Client: This site mixes exposed leucines and isoleucines with charged side chains, so a binder has to cover greasy surface without stranding a charge. How does a minibinder manage that on this AbrB/MazE/SpoVT family DNA-binding domain-containing protein?

The target: MPIVKIGRSRQITIPKKLFDALALKEGDYVEVERRGNRIILTPKLLLDREEAKAELFKLIDRIRKRNEDLRPEEVEEIIAEALEEVRAKKR

The 88-residue starting binder: SEELEEKIKKLMQILIKFYKFLEALLESEEDDEEKLEKALEYAKEMAKKLKEAAEGDEELFEEFIKPAHPIIVDFLVQRRRKRRRKKQ

The predicted pose of the binder on its target:
Amino acid sequence: MPIVKIGRSRQITIPKKLFDALALKEGDYVEVERRGNRIILTPKLLLDREEAKAELFKLIDRIRKRNEDLRPEEVEEIIAEALEEVRAKKR
Amino acid sequence: SEELEEKIKKLMQILIKFYKFLEALLESEEDDEEKLEKALEYAKEMAKKLKEAAEGDEELFEEFIKPAHPIIVDFLVQRRRKRRRKKQ
Repeated sequence: MPIVKIGRSRQITIPKKLFDALALKEGDYVEVERRGNRIILTPKLLLDREEAKAELFKLIDRIRKRNEDLRPEEVEEIIAEALEEVRAKKR
Repeated sequence: SEELEEKIKKLMQILIKFYKFLEALLESEEDDEEKLEKALEYAKEMAKKLKEAAEGDEELFEEFIKPAHPIIVDFLVQRRRKRRRKKQ
């Protein structure tokens, strides 16, 4: 578990492993709140409506393009495989 | 209306966060089985958030849950591709 030193102006450096696990990038925002003896950082999107629309279209287009070679049968196989994994684990 | 527009903005942001979380999960060092578990857990929470943000408007909920399908399918596809490379 990483330990970080508090610097000037109450600053900390978020460890890279934690930063990447939350899908954060430089320039992104986090919402900050105290819960008991903890400070919780939650990724925050500060996008207006048009920015959110543009981002959503961008990600859907990316998904469409990178999966354009899949046949419907392949998609169904992939879904079925995942469901079987879940059922097997619950047994 | 401004209420409807704010609602739509929230719904779009929920989907964007869902996609980004799944993308980061695919790139993480976690075990493949844990990735599936976490993805499904997050998808449940995402669906709850969509339903809350839609505030009982079932048509609006359906409009925004529909795009969640290709997002989760993409995760499963990329996960399967990585598993097949590992087994070889």

Consultant: Its first and third helices supply most of the contacts. Every structure and outcome here is predicted by a model, with no binding measured.

Client: The first round is L76E/Q78V/R80Q. Binder Leu76 touches target Ile79 and Ala82, Gln78 meets target Arg66 and Asn67, and Arg80 pairs with target Glu77 and Glu81. Is the variant predicted to bind more tightly?

Consultant: No, far less tightly by prediction, with no reliable placement. Putting charge on a hydrophobic patch while removing polar partners may be responsible.

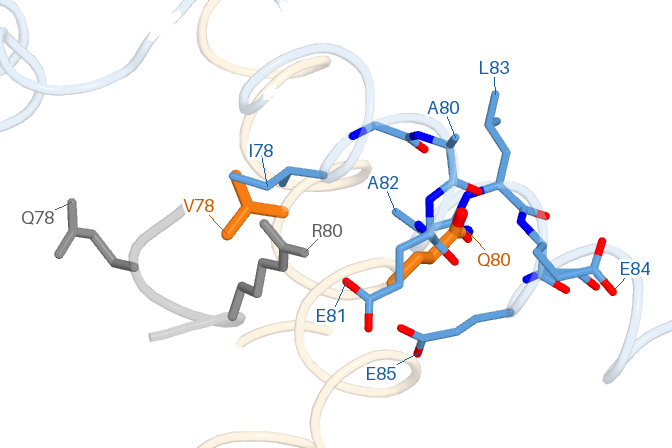
Q78V and R80Q, overlaid on the earlier pose near target Ile78, Glu81 and Glu85, with old side chains gray, new ones orange and target residues blue. Each close-up shows one of several predicted models, with close polar atoms joined by dashes; the description keeps to bonds found in a majority of the models.

Client: Does Y19F/E23Q/R80I give better predicted affinity? Binder Tyr19 lies against target Leu59 and Ile63 and hydrogen-bonds to Arg62. Glu23 has no steady partner, and Arg80 has its glutamates.

Consultant: No, much poorer predicted affinity. Binder Phe19 keeps the packing, Ile80 touches target Ile78, and Gln23 bonds to target Arg66. That new bond probably cannot repay the lost hydroxyl bond and salt bridges.

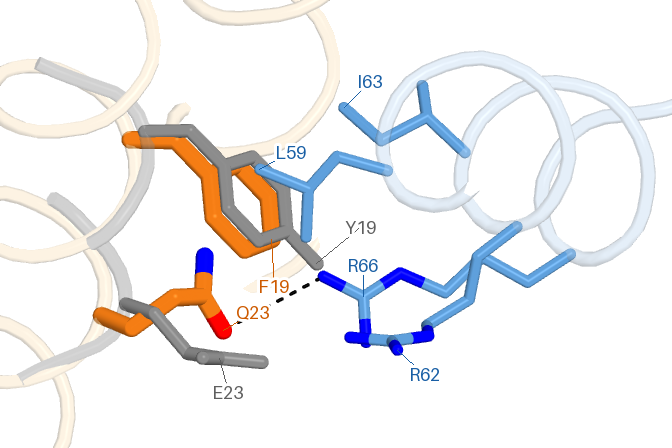
Y19F and E23Q with target Leu59, Arg62, Ile63 and Arg66.

Client: What would you anticipate from K17L/L76F/R80H? Binder Lys17 touches target Leu45 and bonds to the Pro43 backbone, while Leu76 and Arg80 sit as before.

Consultant: A steep predicted decline, leaving the pose uncertain. Leucine cannot make lysine's side-chain hydrogen bond, and phenylalanine may crowd its patch, but neither is isolated.

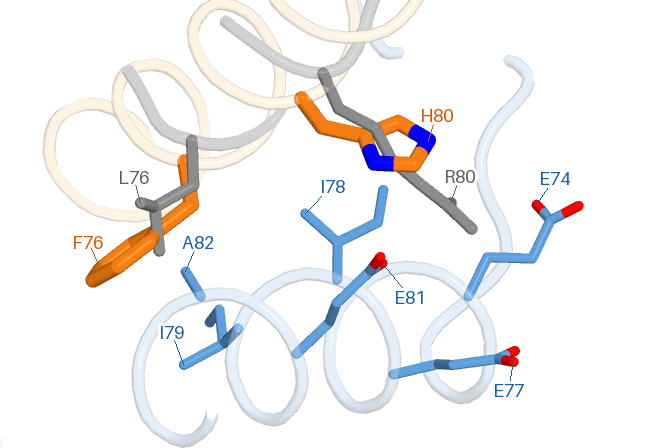
L76F and R80H near target Glu77, Ile79, Glu81 and Ala82.

Client: Is L15F/L36K/R79F expected to bind less or more avidly? Binder Leu15 contacts target Leu56, Leu36 contacts target Ala82 and Glu85, and Arg79 pairs with that glutamate.

Consultant: Far less avidly, the model predicts, and it finds no convincing arrangement. Disturbing two leucine contacts and a salt bridge together may be too much.

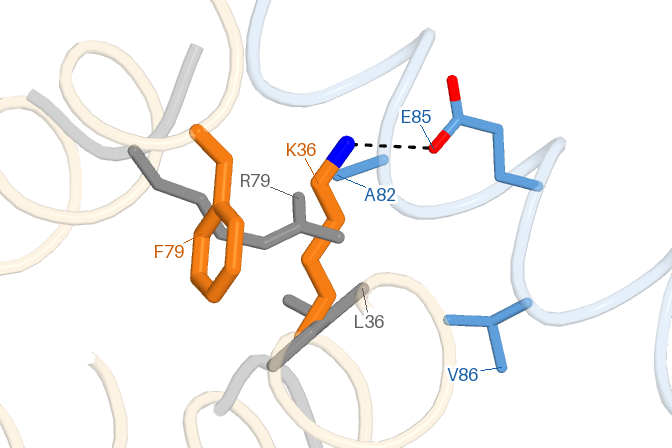
L36K and R79F beside target Ala82, Glu85 and Val86.

Client: Is K20E/H69N/L76E a gain or a loss? Binder Lys20 grazes target Ala23 and Glu55, His69 grazes target Ile79, and Leu76 covers Ile79 and Ala82.

Consultant: A large predicted loss, without a dependable pose. Every replacement of binder Leu76 accompanies a collapse, which suggests leucine fits there, though it never changes alone.

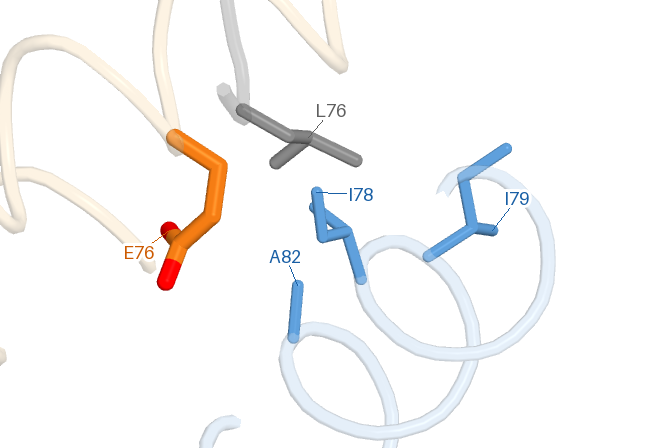
L76E with target Ile78, Ile79 and Ala82.

Client: Binder Pro70 only brushes target Ile63. Is P70I predicted to bind more tightly?

Consultant: Yes, more tightly in the model, and it becomes the running best. Binder Ile70 rests against target Ile63 and Val73 reaches target Ile79, although Ile16 and Ile71 give up some packing. Isoleucine likely covers more hydrophobic surface, and it restores a backbone NH that may steady the helix.

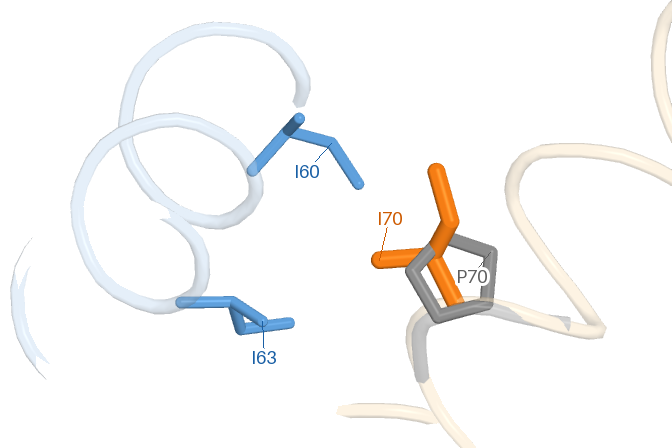
P70I beside target Ile60 and Ile63.

Client: Does K9E/L15Y/K17L improve computed affinity over the running best? Binder Lys9 lies along target Asp48 and Arg49, Leu15 on target Leu56, and Lys17 on target Leu45.

Consultant: No, predicted affinity is far poorer and the placement doubtful. Both aromatic replacements of binder Leu15 occur in such variants, so space may be tight, but the other changes could be to blame.

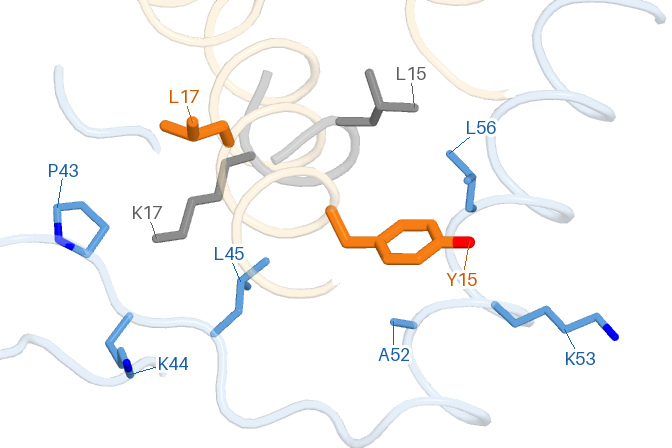
L15Y and K17L, overlaid on the earlier pose near target Pro43, Leu45 and Leu56.

Client: What do you expect from K9Y/F21L/R80H? Binder Lys9 touches target Asp48 and Arg49, Phe21 skims target Ala21 and Ala23, and Arg80 meets target Ile78 and Glu81.

Consultant: A predicted improvement, so all three carry forward. Binder Tyr9 spreads over target Leu47, Asp48, Arg49 and Ala52, bonding to the Leu47 backbone. Leu21 reaches target Leu22, His80 keeps target Ile78, and binder Glu2 and Glu6 pair with target Arg49. A ring with a hydroxyl plausibly suits this partly polar surface, though the credit is shared.

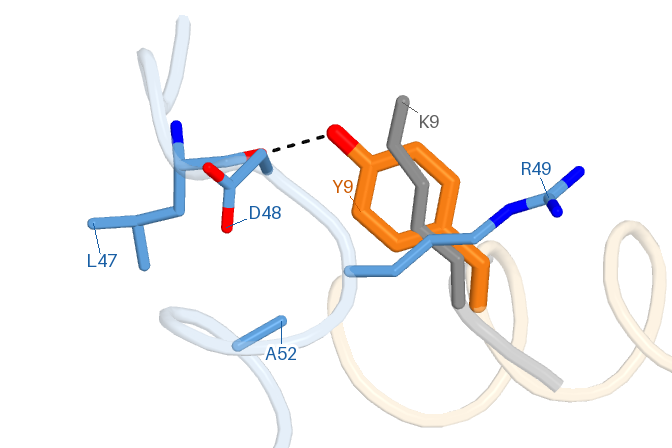
K9Y against target Leu47, Asp48, Arg49 and Ala52.

Client: Is Q13K/K20R/V77I predicted to be less or more avid? Binder Gln13 grazes target Leu45, Lys20 rests on it, and Val77 touches target Leu70.

Consultant: About equally avid, as computed, so the running best stays. Binder Lys13 lies on target Leu45, Arg20 pairs with target Glu55, and Ile77 adds target Asn67 and Val75. The contacts don't explain why nothing is gained.

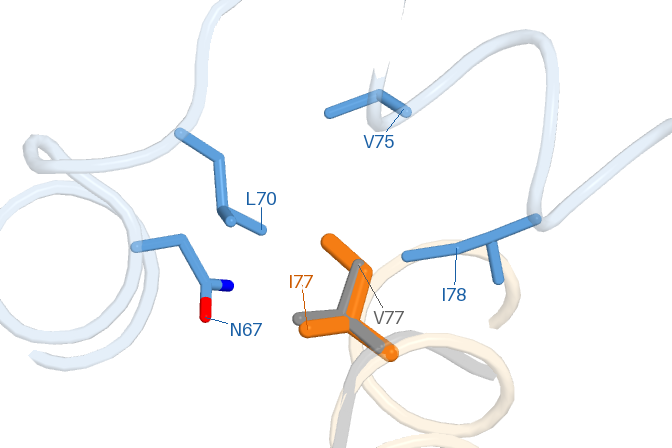
V77I among target Asn67, Leu70, Val75 and Ile78.

Client: Binder Met12 sits against target Ala52, Lys53 and Leu56. Would M12R be a gain or a loss?

Consultant: Neither one, by prediction, and it is set aside. Arginine keeps those contacts but brings positive charge near target Lys53. Its long hydrocarbon stem probably stands in for methionine.

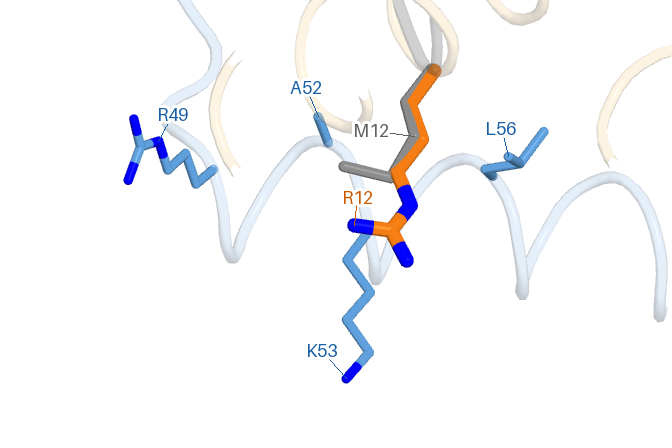
M12R with target Arg49, Ala52, Lys53 and Leu56.

Client: Is Y9Q/Y19I/H80R expected to bind more tightly? Binder Tyr9 covers target Leu47 through Arg49 and Ala52, Tyr19 meets target Leu59, Arg62 and Ile63, and His80 touches target Ile78.

Consultant: No, less tightly in the model. Binder Gln9 keeps the backbone bond but covers less, and Ile19 retains only target Leu59. Arg80 regains its salt bridges, apparently too little to make up for two tyrosines.

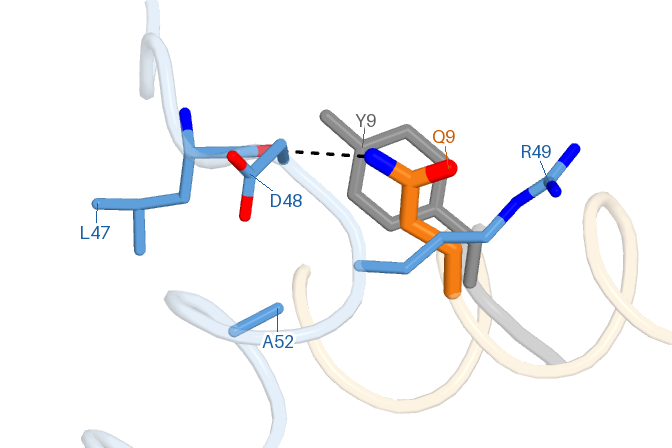
Y9Q near target Leu47, Asp48, Arg49 and Ala52.

Client: Does E33D/L36M/R83L give better modelled affinity? Binder Glu33 grazes target Lys89, Leu36 contacts target Ala82, Glu85 and Val86, and Arg83 pairs with Glu85.

Consultant: No, about equal predicted affinity, so nothing is kept. Binder Asp33 touches target Lys89, Met36 loosens and Leu83 loses contact. This edge seems forgiving.

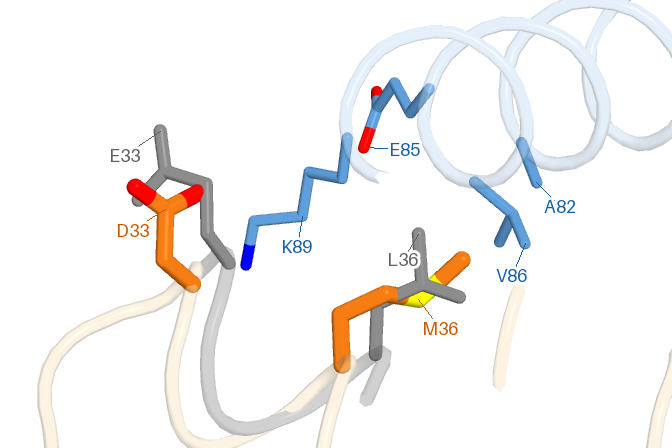
L36M and E33D with target Ala82, Glu85, Val86 and Lys89.

Client: What would you anticipate from E6Q/E27Q/L40V? Binder Glu6 pairs with target Arg49, Glu27 has no steady partner, and Leu40 touches target Val86.

Consultant: Essentially no change in predicted binding, and the running best stands. Binder Gln6 hydrogen-bonds to target Arg49, perhaps an adequate substitute for the salt bridge. Gln27 stays free, and Val40 only just reaches target Val86.

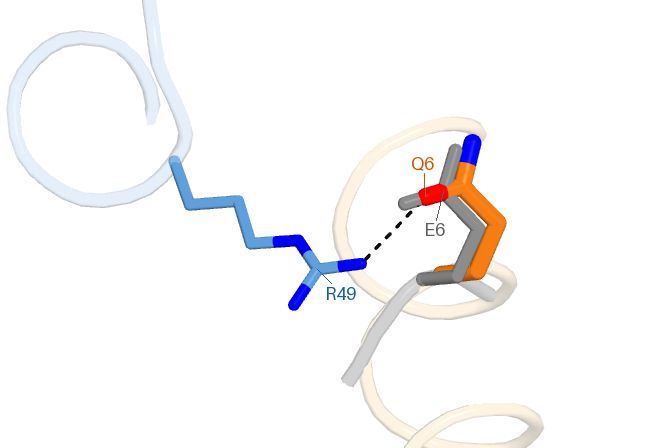
E6Q beside target Arg49.

Client: Is E27L/D74Y/R83K expected to be less or more avid? Binder Glu27 is free and Arg83 pairs with target Glu85. Asp74 touches target Ile63, pairs with Arg66 and bonds to Asn67.

Consultant: Less avid, by prediction. Binder Leu27 stays free and Lys83 keeps its pairing. Tyr74 retains target Ile63 and bonds to Arg66, but the salt bridge goes, and binder positions 74, 78 and 81 all release target Asn67. The bulky ring probably disrupts that network.

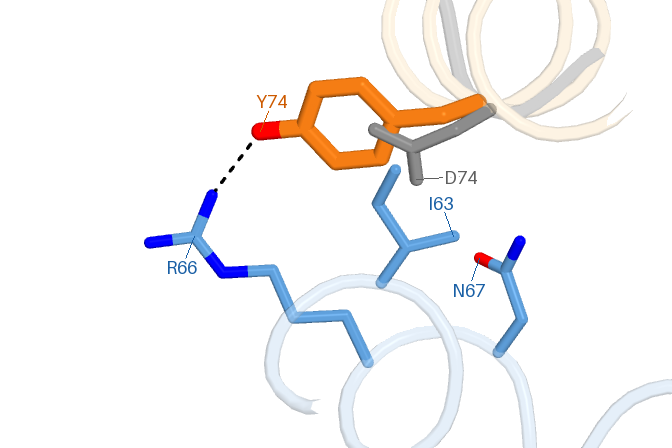
D74Y with target Ile63, Arg66 and Asn67.

Client: Would R83K alone, at that salt bridge to target Glu85, be a gain or a loss?

Consultant: Neither, the model predicts, so arginine stays. Lysine pairs with target Glu81 as well as Glu85. Its neutrality here points toward D74Y as the previous round's problem.

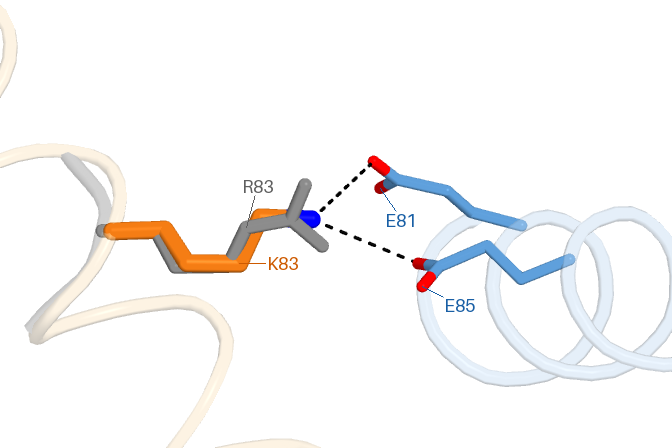
R83K near target Glu81 and Glu85.

Client: Is M12R/Q13I/R84K predicted to bind more tightly? Binder Met12 contacts target Ala52, Lys53 and Leu56, Gln13 grazes target Leu45, and Arg84 has no steady partner.

Consultant: Yes, more tightly as modelled, making this the running best. Binder Ile13 nestles against target Leu45 and Leu47, Arg12 keeps methionine's contacts, and Lys84 stays free. M12R alone makes little difference, so the new hydrophobic packing is the likeliest cause, though it isn't isolated.

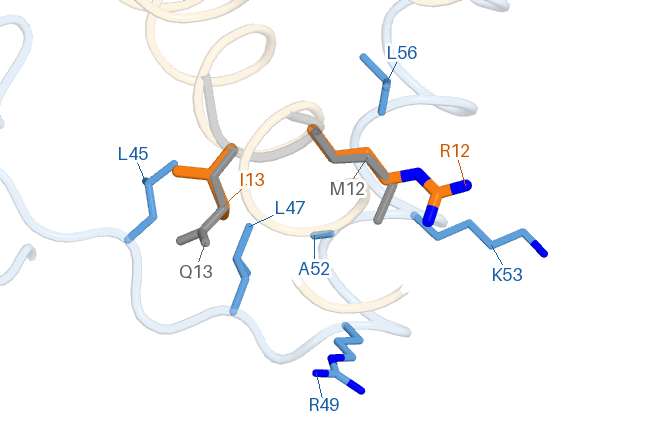
M12R and Q13I with target Leu45, Leu47, Ala52, Lys53 and Leu56.

Client: Does P67Y/V77I/R83K give better predicted affinity? Binder Pro67 skims target Ile60, Val77 touches target Leu70, and Arg83 pairs with target Glu85.

Consultant: No, about equal computed affinity, so none is adopted. Binder Tyr67 settles on target Ile60, Ile77 adds target Asn67, and Lys83 adds target Glu81. Binder Leu36 leaves target Ala82 and Asp32 nears the like-charged target Glu85, possibly cancelling the gains.

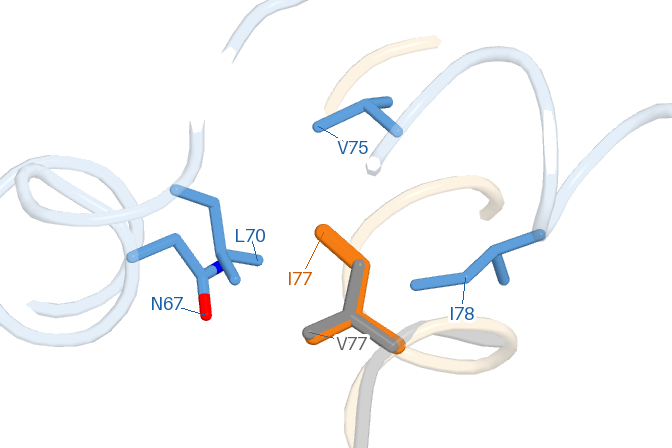
V77I near target Asn67, Leu70, Val75 and Ile78.

Client: What do you expect from Y9D/R12H/R81I? Binder Tyr9 bonds to the target Leu47 backbone and covers Asp48, Arg49 and Ala52. Arg12 touches target Ala52, Lys53 and Leu56, and Arg81 ties together target Arg66, Asn67 and Asp69.

Consultant: A predicted decline. Binder Asp9 pairs with target Arg49 but loses the backbone bond and most packing. His12 keeps its packing, while Ile81 loses every partner. One new salt bridge probably cannot replace all that.

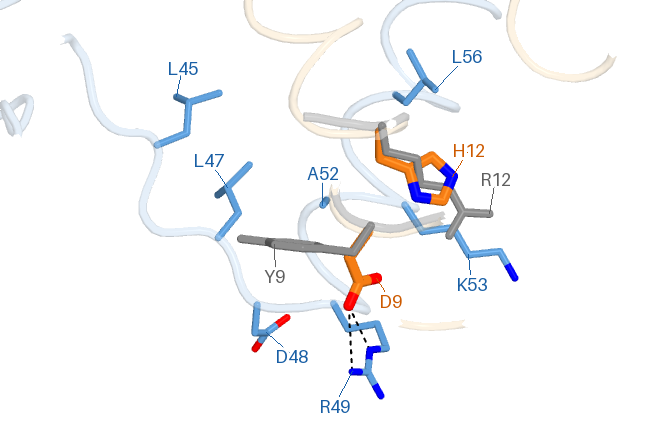
R12H and Y9D near target Leu47, Arg49, Ala52, Lys53 and Leu56.

Client: Which design comes out best overall?

Consultant: The one carrying K9Y/M12R/Q13I/F21L/P70I/R80H/R84K. It is predicted to bind far better than the start, with a confidently modelled interface.

Its sequence: SEELEEKIYKLRIILIKFYKLLEALLESEEDDEEKLEKALEYAKEMAKKLKEAAEGDEELFEEFIKPAHIIIVDFLVQRHRKRKRKKQ

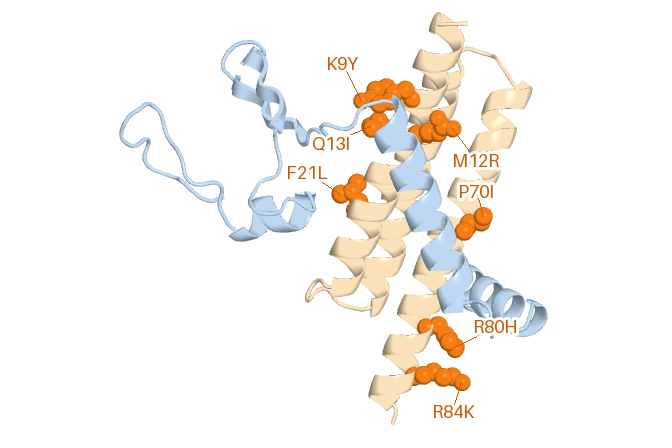
The final complex, with the target pale blue, the binder pale orange and side chains that differ from the start as orange spheres.

Client: So what does this target want?

Consultant: The predictions favor aliphatic side chains on its hydrophobic patches: binder Ile13 on target Leu45 and Leu47, Leu15 and Ile16 on target Leu56, Ile70 on target Ile60 and Ile63, and Leu76 on target Ile79 and Ala82. Only Ile70's benefit is shown by a single change.

At mixed surfaces, they favor tyrosines at binder positions 9 and 19, which both pack and hydrogen-bond. Binder Asp74, Gln78 and Arg81 supply the polar network around target Arg66, Asn67 and Asp69, while position 12 accepts methionine or arginine and position 83 tolerates variation.

They argue against charge or extra bulk at binder position 76, rings at 15 and 74, and stripping the polar groups from Lys17, Tyr19 or Arg81, though each warning rests on combined changes.